# Designing an antibody Fv against a YCII-related domain protein

The target is a YCII-related domain-containing protein from Rhodobacterales.

Target sequence: MTHWTVTFQDAPDMARVRADRARRDAHIAFVRAHPELQIGGALAMRPEQDFPGAIWNVEAASRDAVERLILRDPYYVASLRRYQITKWGRLPVTDAPVA

Starting Fv, with heavy (H:) and light (L:) chains each numbered sequentially: VH: QVQLVQSGAEVKKPGSSVKVSCKASGGSISNSIIGWVRQAPGQGLEWVGSVIPIYLFANYARKFQGRVTITADKSSNIAYMELTSLRFEDTAVYYCARDELKFVNPSELYYSGAFDVWGQGTTVTVSS VL: QSALTQPPSASGSPGQSVTISCTGTYNDGGKFKYVSWYQQHAGKVPKLMIFEVSKRPSGVPDRFSGSKSGNTASLTVSGLQAEDEADYYCSSEAGSFVALVFGGGTKLTVL

This is the structural model for those sequences.
């Protein structure tokens, strides 16, 4: 498992999507169904966030797994929401003893 | 060289709150994980929590959840730790410290998992 | 909850080598992959000596070395000097993102 951060950039009309009650309820259910996904703690439950998008922290095995979460989110609208996926990395470490 | 300078000592009564500031200079907190570590008199180091300012993300040690809030103001380059419902056992020196984020490109960053720069510490004394 | 166990004390004579251990447990799903070591002189702030198991920050002498085997990490201080007398703490990532845990500390005495 690897840690990923997703940065969203939303068009202004995305505020209307986030405020739609049916989409908001579906989005909240989606977030609760995915414990690997964290959206800014308590702020993740505020559908009226109007600026400038969202930031996700995701534990996943691959970039493709992260992207599937993005595309399955009820808030996702391709014309309104862009995203960038950033991998968190560290150099490999061996357990070999030092002489 | 990045430096972290913390606000001054605080004397507080039980049940009150304290907010400690940590100002960075010589670099941006946007390039950092900012952690808070405390040390009670004669005791060891204890992680309280950390914030990642560019990602608006914080995590806390379980024993402090519900009582601590760690925030950052990127424009002023200051991180904050607020601890509420203070108890006598919260008497400690509180340190801020940083782990640098190193972006290889917009899609990949590295971090060390360790704090290489430490503030001078802020003594918080809880006394009635 | 993850825990790191260190001996409370260690000692050696000048010029000798001392090894301080740090043993991790997996009680909360945490992994003992990456370990850091901090030195703290009395009344001073902690200083990072080793990160990512065995890497030294710039300015840390090469007589400080780190290693790990299984769930036990070791800090070795060779060529012991009087100024090495300090408290030493290991640290590792805990079970959730950016969460850390510290060992209880080891007081190193130079005899």
């Amino acid at each position: 498992m690897t840690h990923w951060t997703v940065t969203f950039q939303d068009a202004p009309d995305m505020a209307r999507v986030r405020a739609d009650r049916a989409r908001r309820d579906a989005h909240i259910a989606f977030v609760r169904a995915h414990p690997e996904l964290q959206i800014g703690g308590a702020l993740a439950m505020r559908p009226e966030q109007d600026f400038p998008g969202a930031i996700w922290n995701v534990e996943a095995a691959s970039r493709d797994a992260v992207e599937r979460l993005i595309l399955r989110d009820p808030y996702y609208v391709a014309s309104l929401r862009r995203y960038q996926i950033t991998k968190w990395g560290r150099l490999p470490v061996t357990d070999a003893p030092v002489a | 060289q990045v430096q972290l300078v913390q606000s001054g000592a605080e004397v507080k009564k039980p049940g009150s709150s304290v907010k400690v500031s940590c100002k960075a200079s010589g670099g941006s907190i946007s390039n950092s994980i900012i952690g808070w570590v405390r040390q009670a008199p004669g005791q060891g180091l204890e992680w309280v929590g950390s914030v990642i300012p560019i990602y608006l993300f914080a995590n806390y040690a379980r024993k402090f959840q519900g009582r601590v809030t760690i925030t950052a103001d990127k424009s002023s380059n200051i991180a904050y730790m607020e601890l509420t419902s203070l108890r006598f056992e919260d008497t400690a020196v509180y340190y801020c410290a940083r782990d640098e984020l190193k972006f290889v490109n917009p899609s990949e960053l590295y971090y060390s998992g360790a704090f290489d720069v430490w503030g001078q510490g802020t003594t918080v004394t809880v006394s009635s | 909850q993850s825990a790191l166990t260190q001996p409370p004390s260690a000692s050696g004579s000048p010029g000798q080598s001392v090894t301080i251990s740090c043993t991790g447990t997996y009680n909360d799903g945490g992994k003992f992959k990456y370990v850091s070591w901090y030195q703290q002189h009395a009344g001073k702030v902690p200083k990072l000596m080793i990160f990512e198991v065995s890497k030294r920050p710039s300015g840390v002498p090469d007589r400080f070395s780190g290693s790990k085997s299984g769930n036990t990490a070791s800090l070795t201080v060779s060529g012991l000097q009087a100024e090495d007398e300090a408290d030493y703490y290991c640290s590792s990532e805990a079970g959730s993102f950016v969460a850390l845990v510290f060992g209880g500390g080891t007081k190193l005495t130079v005899l």

Every structure and binding outcome here comes from prediction rather than measurement.

## 1. H:I52L and L:F97I

With H:I52L and L:F97I, the modelled interaction gets weaker than in the starting design. Both positions, in CDR-H2 and CDR-L3, still touch target Trp88, and L:Ile97 also keeps target His3, but the pose shifts. Since the side chains remain hydrophobic, their shape may be what matters.

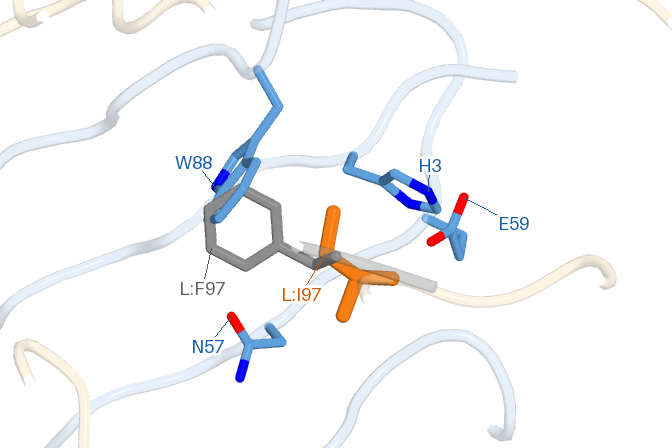
L:F97I beside target His3, Asn57, Glu59 and Trp88, with the old side chain gray, the new one orange and target residues blue. Each close-up shows one of several predicted models, with close polar atoms joined by dashes; the text goes by what most predictions agree on, which may be fewer bonds.

## 2. H:Y55F and L:Y34S

Swapping in H:Y55F and L:Y34S lowers predicted affinity. In a shifted pose, H:Phe55 of CDR-H2 keeps target Thr5 and Trp88 but trades Ile55 for Thr86. In CDR-L1, L:Tyr34 lies against target Arg90 and Val93 and hydrogen-bonds to the Leu91 backbone; serine offers only a hydrogen bond to Arg90.

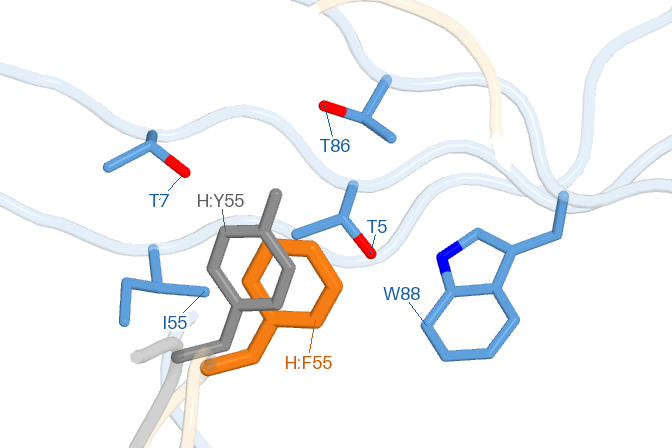
H:Y55F with target Thr5, Thr7, Ile55, Thr86 and Trp88.

## 3. H:Y55S and H:S112Q

The variant carrying H:Y55S and H:S112Q is predicted to bind better and becomes the best design so far. H:Ser55 gives up tyrosine's packing against target Ile55 and Trp88, keeps Thr5, and gains hydrogen bonds to Asn57. In CDR-H3, H:Gln112 turns a glancing contact with target Arg90 into a backbone hydrogen bond.

H:Ile54, H:Leu56 and H:Phe57 also newly reach target Trp88, Gly41 and His3, respectively. A small serine may let CDR-H2 settle closer, though either swap could supply the gain.

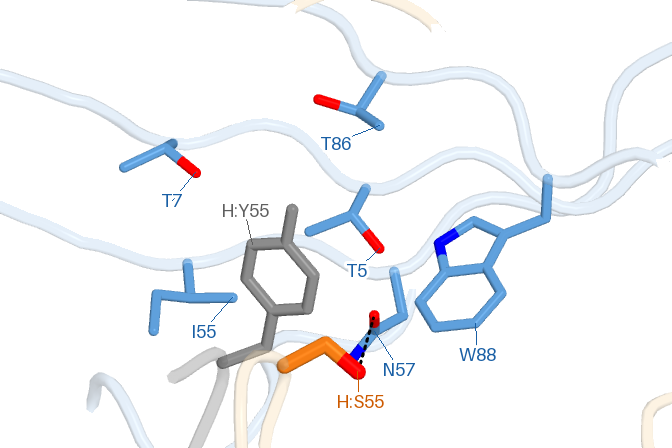
H:Y55S with target Thr5, Ile55, Asn57 and Trp88.

## 4. H:L109E and H:Y111T

After H:L109E and H:Y111T, predicted affinity falls sharply. The original CDR-H3 residues both rest on target Trp88, while their main chain pairs with target Lys87 and Gly89 like a neighbouring strand. The variant cannot be placed reliably, so its contacts are unknown. Polar replacements plausibly remove the hydrophobic support for that pairing.

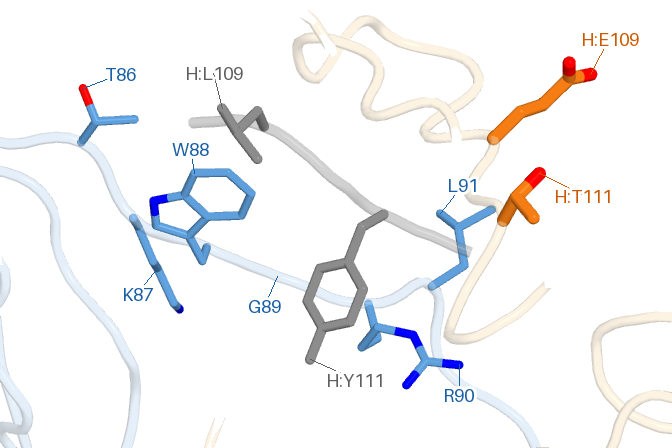
H:L109E and H:Y111T laid onto the earlier pose, beside target Thr86 through Leu91.

## 5. H:I52L and H:Y111I

Combining H:I52L with H:Y111I makes the modelled interaction much weaker. Both positions still meet target Trp88, and H:Ile111 retains the backbone hydrogen bonds, but its packing against target Gly89 disappears. H:Ile33, H:Ser55 and H:Leu56 lose packing too. A branched side chain may be a poor substitute for a flat ring here.

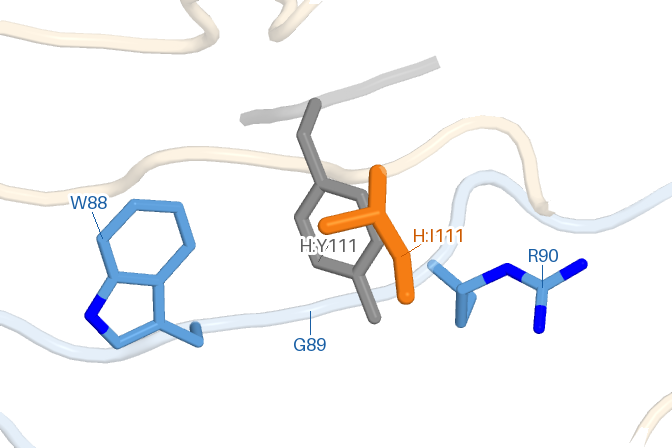
H:Y111I with target Trp88, Gly89 and Arg90.

## 6. H:F57Q and H:L109Q

With H:F57Q and H:L109Q, the Fv is predicted to bind far worse. It adopts a different pose, in which H:Gln57 leaves target His3, Gln38 and Asn57 for Phe51 and the Pro52 backbone. H:Gln109 keeps neither leucine's packing nor its backbone pairing, again suggesting that this position needs a hydrophobic residue.

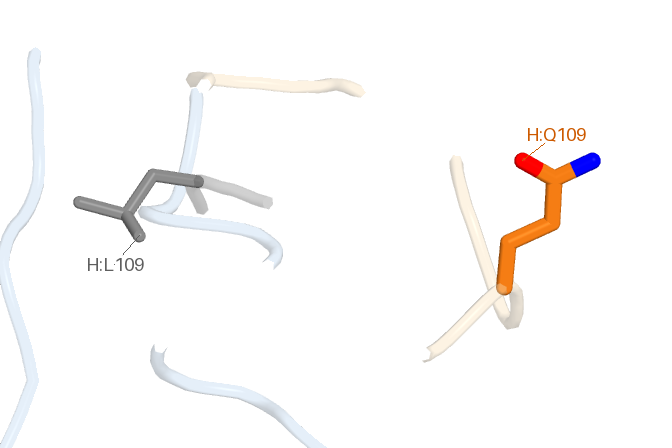
H:L109Q with the old binder laid onto the new pose and no target residue near enough to draw.

## 7. H:L101F and H:Y111F

The swaps H:L101F and H:Y111F raise predicted affinity, and both join the best design so far. In CDR-H3, H:Phe101 meets target Trp88 as leucine does. H:Phe111 preserves tyrosine's contacts with target Trp88, Gly89 and Arg90, so the hydroxyl appears dispensable.

Aromatic packing may improve, but the contacts alone do not explain the gain: H:Ile54 actually loses target Trp88, and H:Ser55 loses target Thr5.

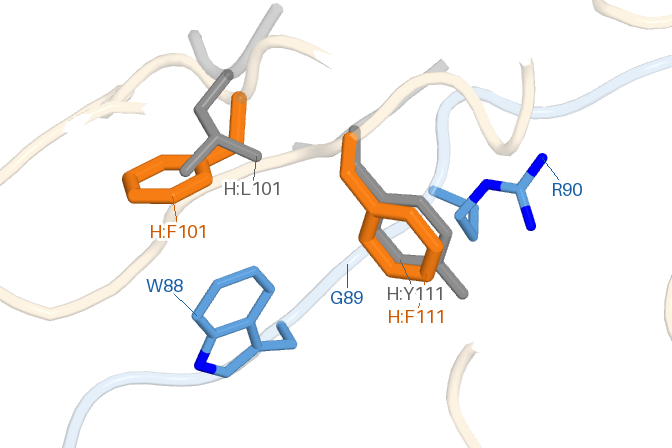
H:Y111F and H:L101F with target Trp88, Gly89 and Arg90.

## 8. H:Y110Q and L:F97Y

H:Y110Q together with L:F97Y greatly weakens the modelled interaction. H:Gln110 in CDR-H3 keeps target Leu91 and adds Gly89, while L:Tyr97 stays against target His3 and Trp88. H:Pro106 loses its backbone hydrogen bond to target Thr86, but these modest changes hardly explain so large a drop.

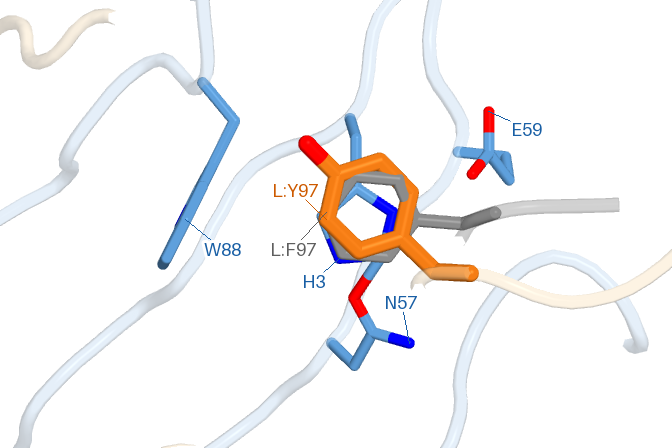
L:F97Y with target His3, Asn57, Glu59 and Trp88.

## 9. H:F101L and H:S107D

When the reversal H:F101L accompanies H:S107D, predicted affinity falls. H:Leu101 still touches target Trp88, which H:Ile54 regains, and H:Asp107 keeps the backbone pairing with target Lys87. The result fits a preference for H:Phe101, but the new charge in CDR-H3 could equally be responsible.

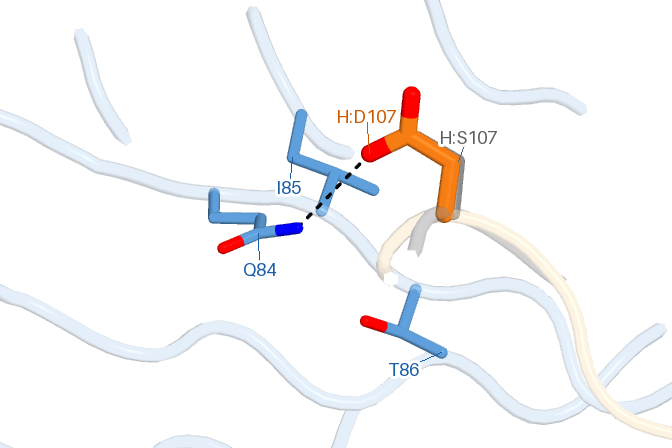
H:S107D with target Gln84, Ile85 and Thr86.

## 10. H:Q112T and L:Y34S

A variant with H:Q112T and L:Y34S is predicted to bind worse. Both new residues only graze target Arg90. Gone are the backbone hydrogen bond from H:Gln112 to that arginine and the hold of L:Tyr34 on target Leu91 and Val93. H:Pro106 and L:Lys33 also lose contacts. The shorter side chains probably leave this target loop less supported.

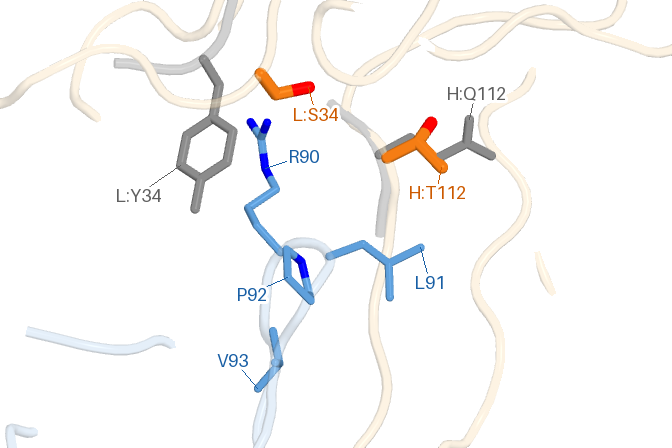
L:Y34S and H:Q112T with target Arg90, Leu91, Pro92 and Val93.

## 11. H:S55F and L:E93D

Pairing H:S55F with L:E93D sends predicted affinity steeply down. The pose shifts, and H:Phe55 exchanges serine's hydrogen bonds to target Asn57 for packing against Thr5 and Trp88. In CDR-L3, L:Asp93 loses glutamate's salt bridge to target Arg90. Aspartate has the same charge but may be too short to deliver it.

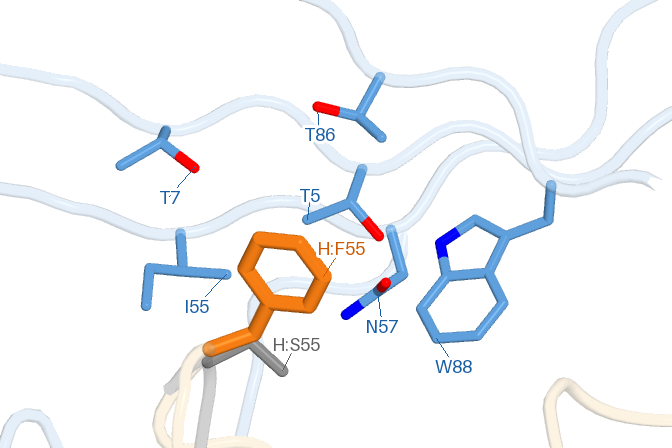
H:S55F with target Thr5, Ile55, Asn57 and Trp88.

## 12. H:L56P and L:F97W

With H:L56P and L:F97W, the modelled interaction gets weaker. H:Pro56 stays on target Gly40 and Gly41, and L:Trp97 keeps its packing while adding a hydrogen bond to target His3. However, H:Ser55 loses its backbone bond to target Asn57, and H:Phe57 leaves target His3. Proline's rigidity may disturb its CDR-H2 neighbours.

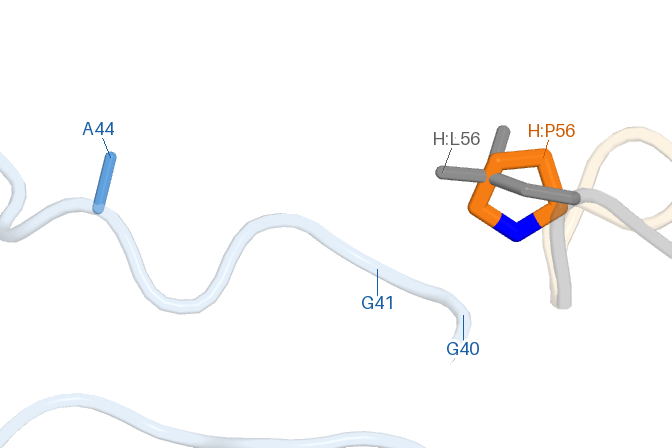
H:L56P with target Gly40, Gly41 and Ala44.

## 13. H:S55M and H:Y110K

Given H:S55M and H:Y110K, the Fv is predicted to bind much worse. Methionine reaches target Thr5 and Trp88 but keeps only the backbone hydrogen bond to Asn57. Lysine adds target Gly89 and Arg90 to the Leu91 contact. Losses elsewhere, including the salt bridge from framework L:Lys68 to target Asp95, may outweigh these local additions.

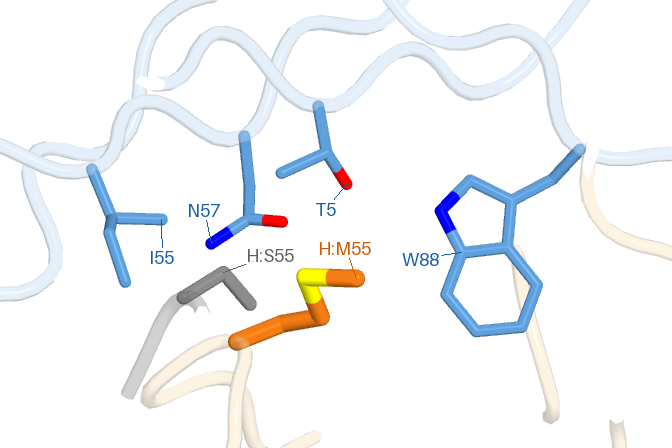
H:S55M with target Thr5, Ile55, Asn57 and Trp88.

## 14. H:F111V and L:E93Y

H:F111V plus L:E93Y brings a large fall in predicted affinity. In a shifted pose, H:Val111 touches only target Trp88, losing the packing and backbone bonds at Gly89 and Arg90. L:Tyr93 has no lasting contact to replace the salt bridge. Both swaps thus release target Arg90, a likely source of the loss.

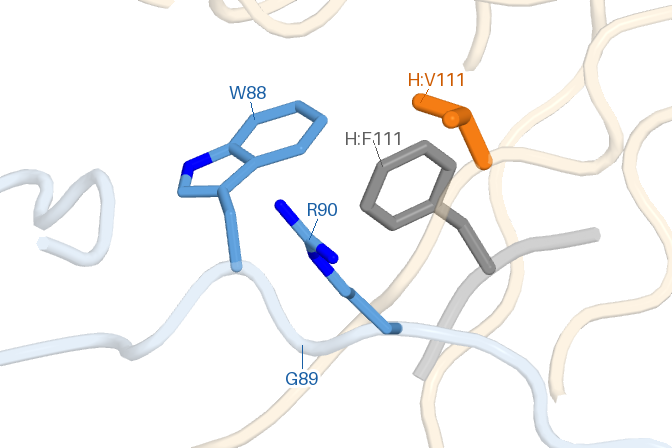
H:F111V with target Trp88, Gly89 and Arg90.

## 15. H:L56V and L:F97L

After H:L56V and L:F97L, the modelled interaction is far weaker. H:Val56 keeps target Gly40 and Gly41, whereas L:Leu97 holds target His3 but loses Trp88. The phenylalanine ring may matter for spanning those two residues, though a cost from valine cannot be excluded.

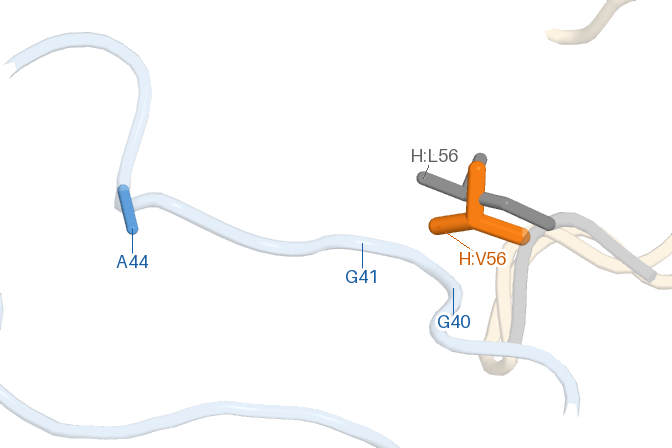
H:L56V with target Gly40, Gly41 and Ala44.

## 16. H:F57Y and H:L109F

The H:F57Y and H:L109F variant is predicted to bind worse. H:Tyr57 retains target His3 and Asn57, and H:Phe109 retains target Thr86, Trp88 and the backbone pairing. H:Pro106 loses its bond to target Thr86, perhaps because of the extra bulk nearby; the contacts otherwise offer little explanation.

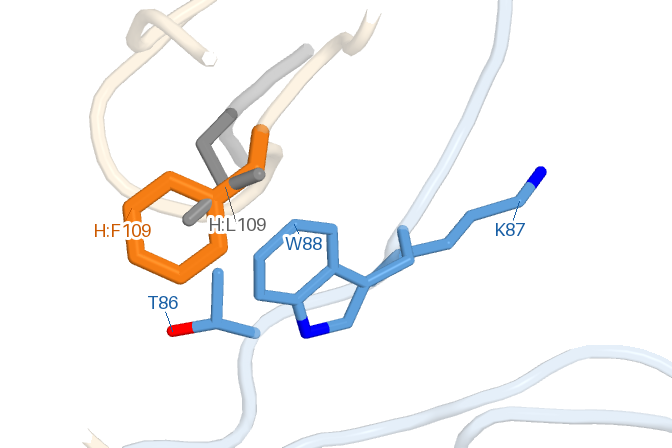
H:L109F with target Thr86, Lys87 and Trp88.

## 17. H:I33P and H:L56E

With H:I33P and H:L56E, predicted affinity falls. H:Pro33 in CDR-H1 still touches target Trp88, but H:Phe101 no longer does. H:Glu56 keeps target Gly41 and loses Gly40, and these glycines offer no countercharge. New contacts, including a salt bridge from H:Glu108 to target Lys87, apparently fail to compensate.

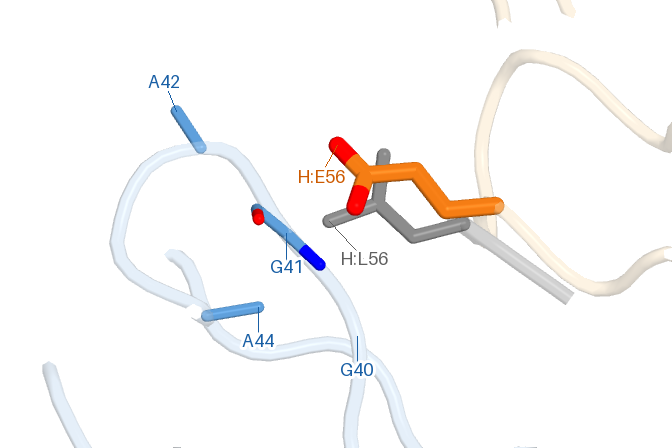
H:L56E with target Gly40, Gly41, Ala42 and Ala44.

## 18. H:S55F and L:Y34S

Introducing H:S55F and L:Y34S makes the modelled interaction much weaker. H:Phe55 gains target Thr5 and Trp88 but retains only the backbone bond to Asn57. L:Ser34 hydrogen-bonds to target Arg90 while giving up Leu91 and Val93. As in variant 2, that bond seems a poor exchange for tyrosine's broad contact.

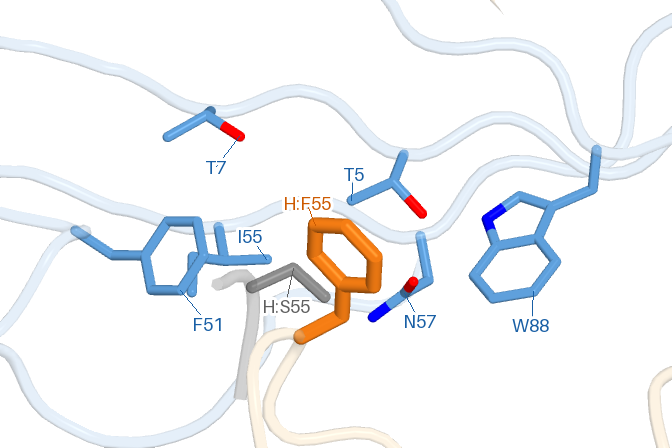
H:S55F with target Thr5, Phe51, Ile55, Asn57 and Trp88.

## The final design and what the target wants

Variant 7 is the best overall. It carries H:Y55S, H:L101F, H:Y111F and H:S112Q, has a confidently modelled interface, and is predicted to bind far better than the starting Fv.

Final sequence: VH: QVQLVQSGAEVKKPGSSVKVSCKASGGSISNSIIGWVRQAPGQGLEWVGSVIPISLFANYARKFQGRVTITADKSSNIAYMELTSLRFEDTAVYYCARDEFKFVNPSELYFQGAFDVWGQGTTVTVSS VL: QSALTQPPSASGSPGQSVTISCTGTYNDGGKFKYVSWYQQHAGKVPKLMIFEVSKRPSGVPDRFSGSKSGNTASLTVSGLQAEDEADYYCSSEAGSFVALVFGGGTKLTVL

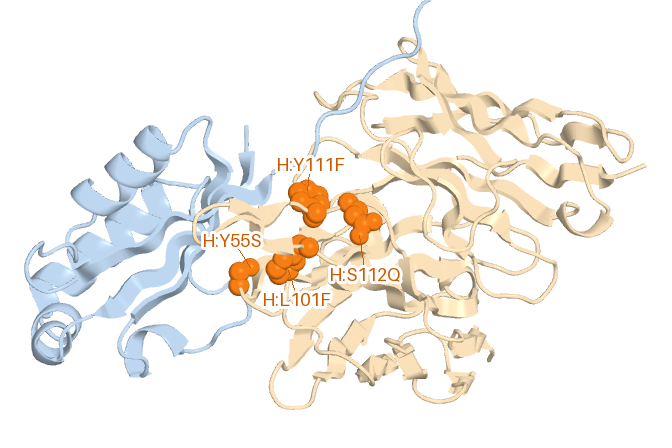
The final complex, with the target pale blue, the binder pale orange and side chains that differ from the start as orange spheres.

Because the swaps all come in pairs, preferences at single positions are inferences. The predictions favor a CDR-H3 whose backbone pairs with target Lys87 and Gly89 through H:Ser107, H:Leu109 and H:Phe111. They also favor hydrophobic cover for target Trp88, supplied by H:Ile33, H:Ile52 and H:Leu109 and by the rings of H:Phe101, H:Phe111 and L:Phe97.

Around this core, they favor small, polar H:Ser55 at target Asn57, nonpolar H:Leu56 over target Gly40 and Gly41, and aromatic H:Phe57 beside target His3. The target loop from Arg90 to Asp95 is held by aromatic L:Tyr34 and H:Tyr110, a backbone bond involving H:Gln112, and salt bridges from L:Glu93 and L:Lys68.

The predictions argue against making H:Leu109 polar, removing the ring of H:Phe111 or L:Tyr34, putting bulk at H:Ser55, or shortening or neutralizing L:Glu93. Even conservative replacements of L:Phe97 appear only in variants with lower predicted affinity, and a new local contact is no assurance of a better modelled interface.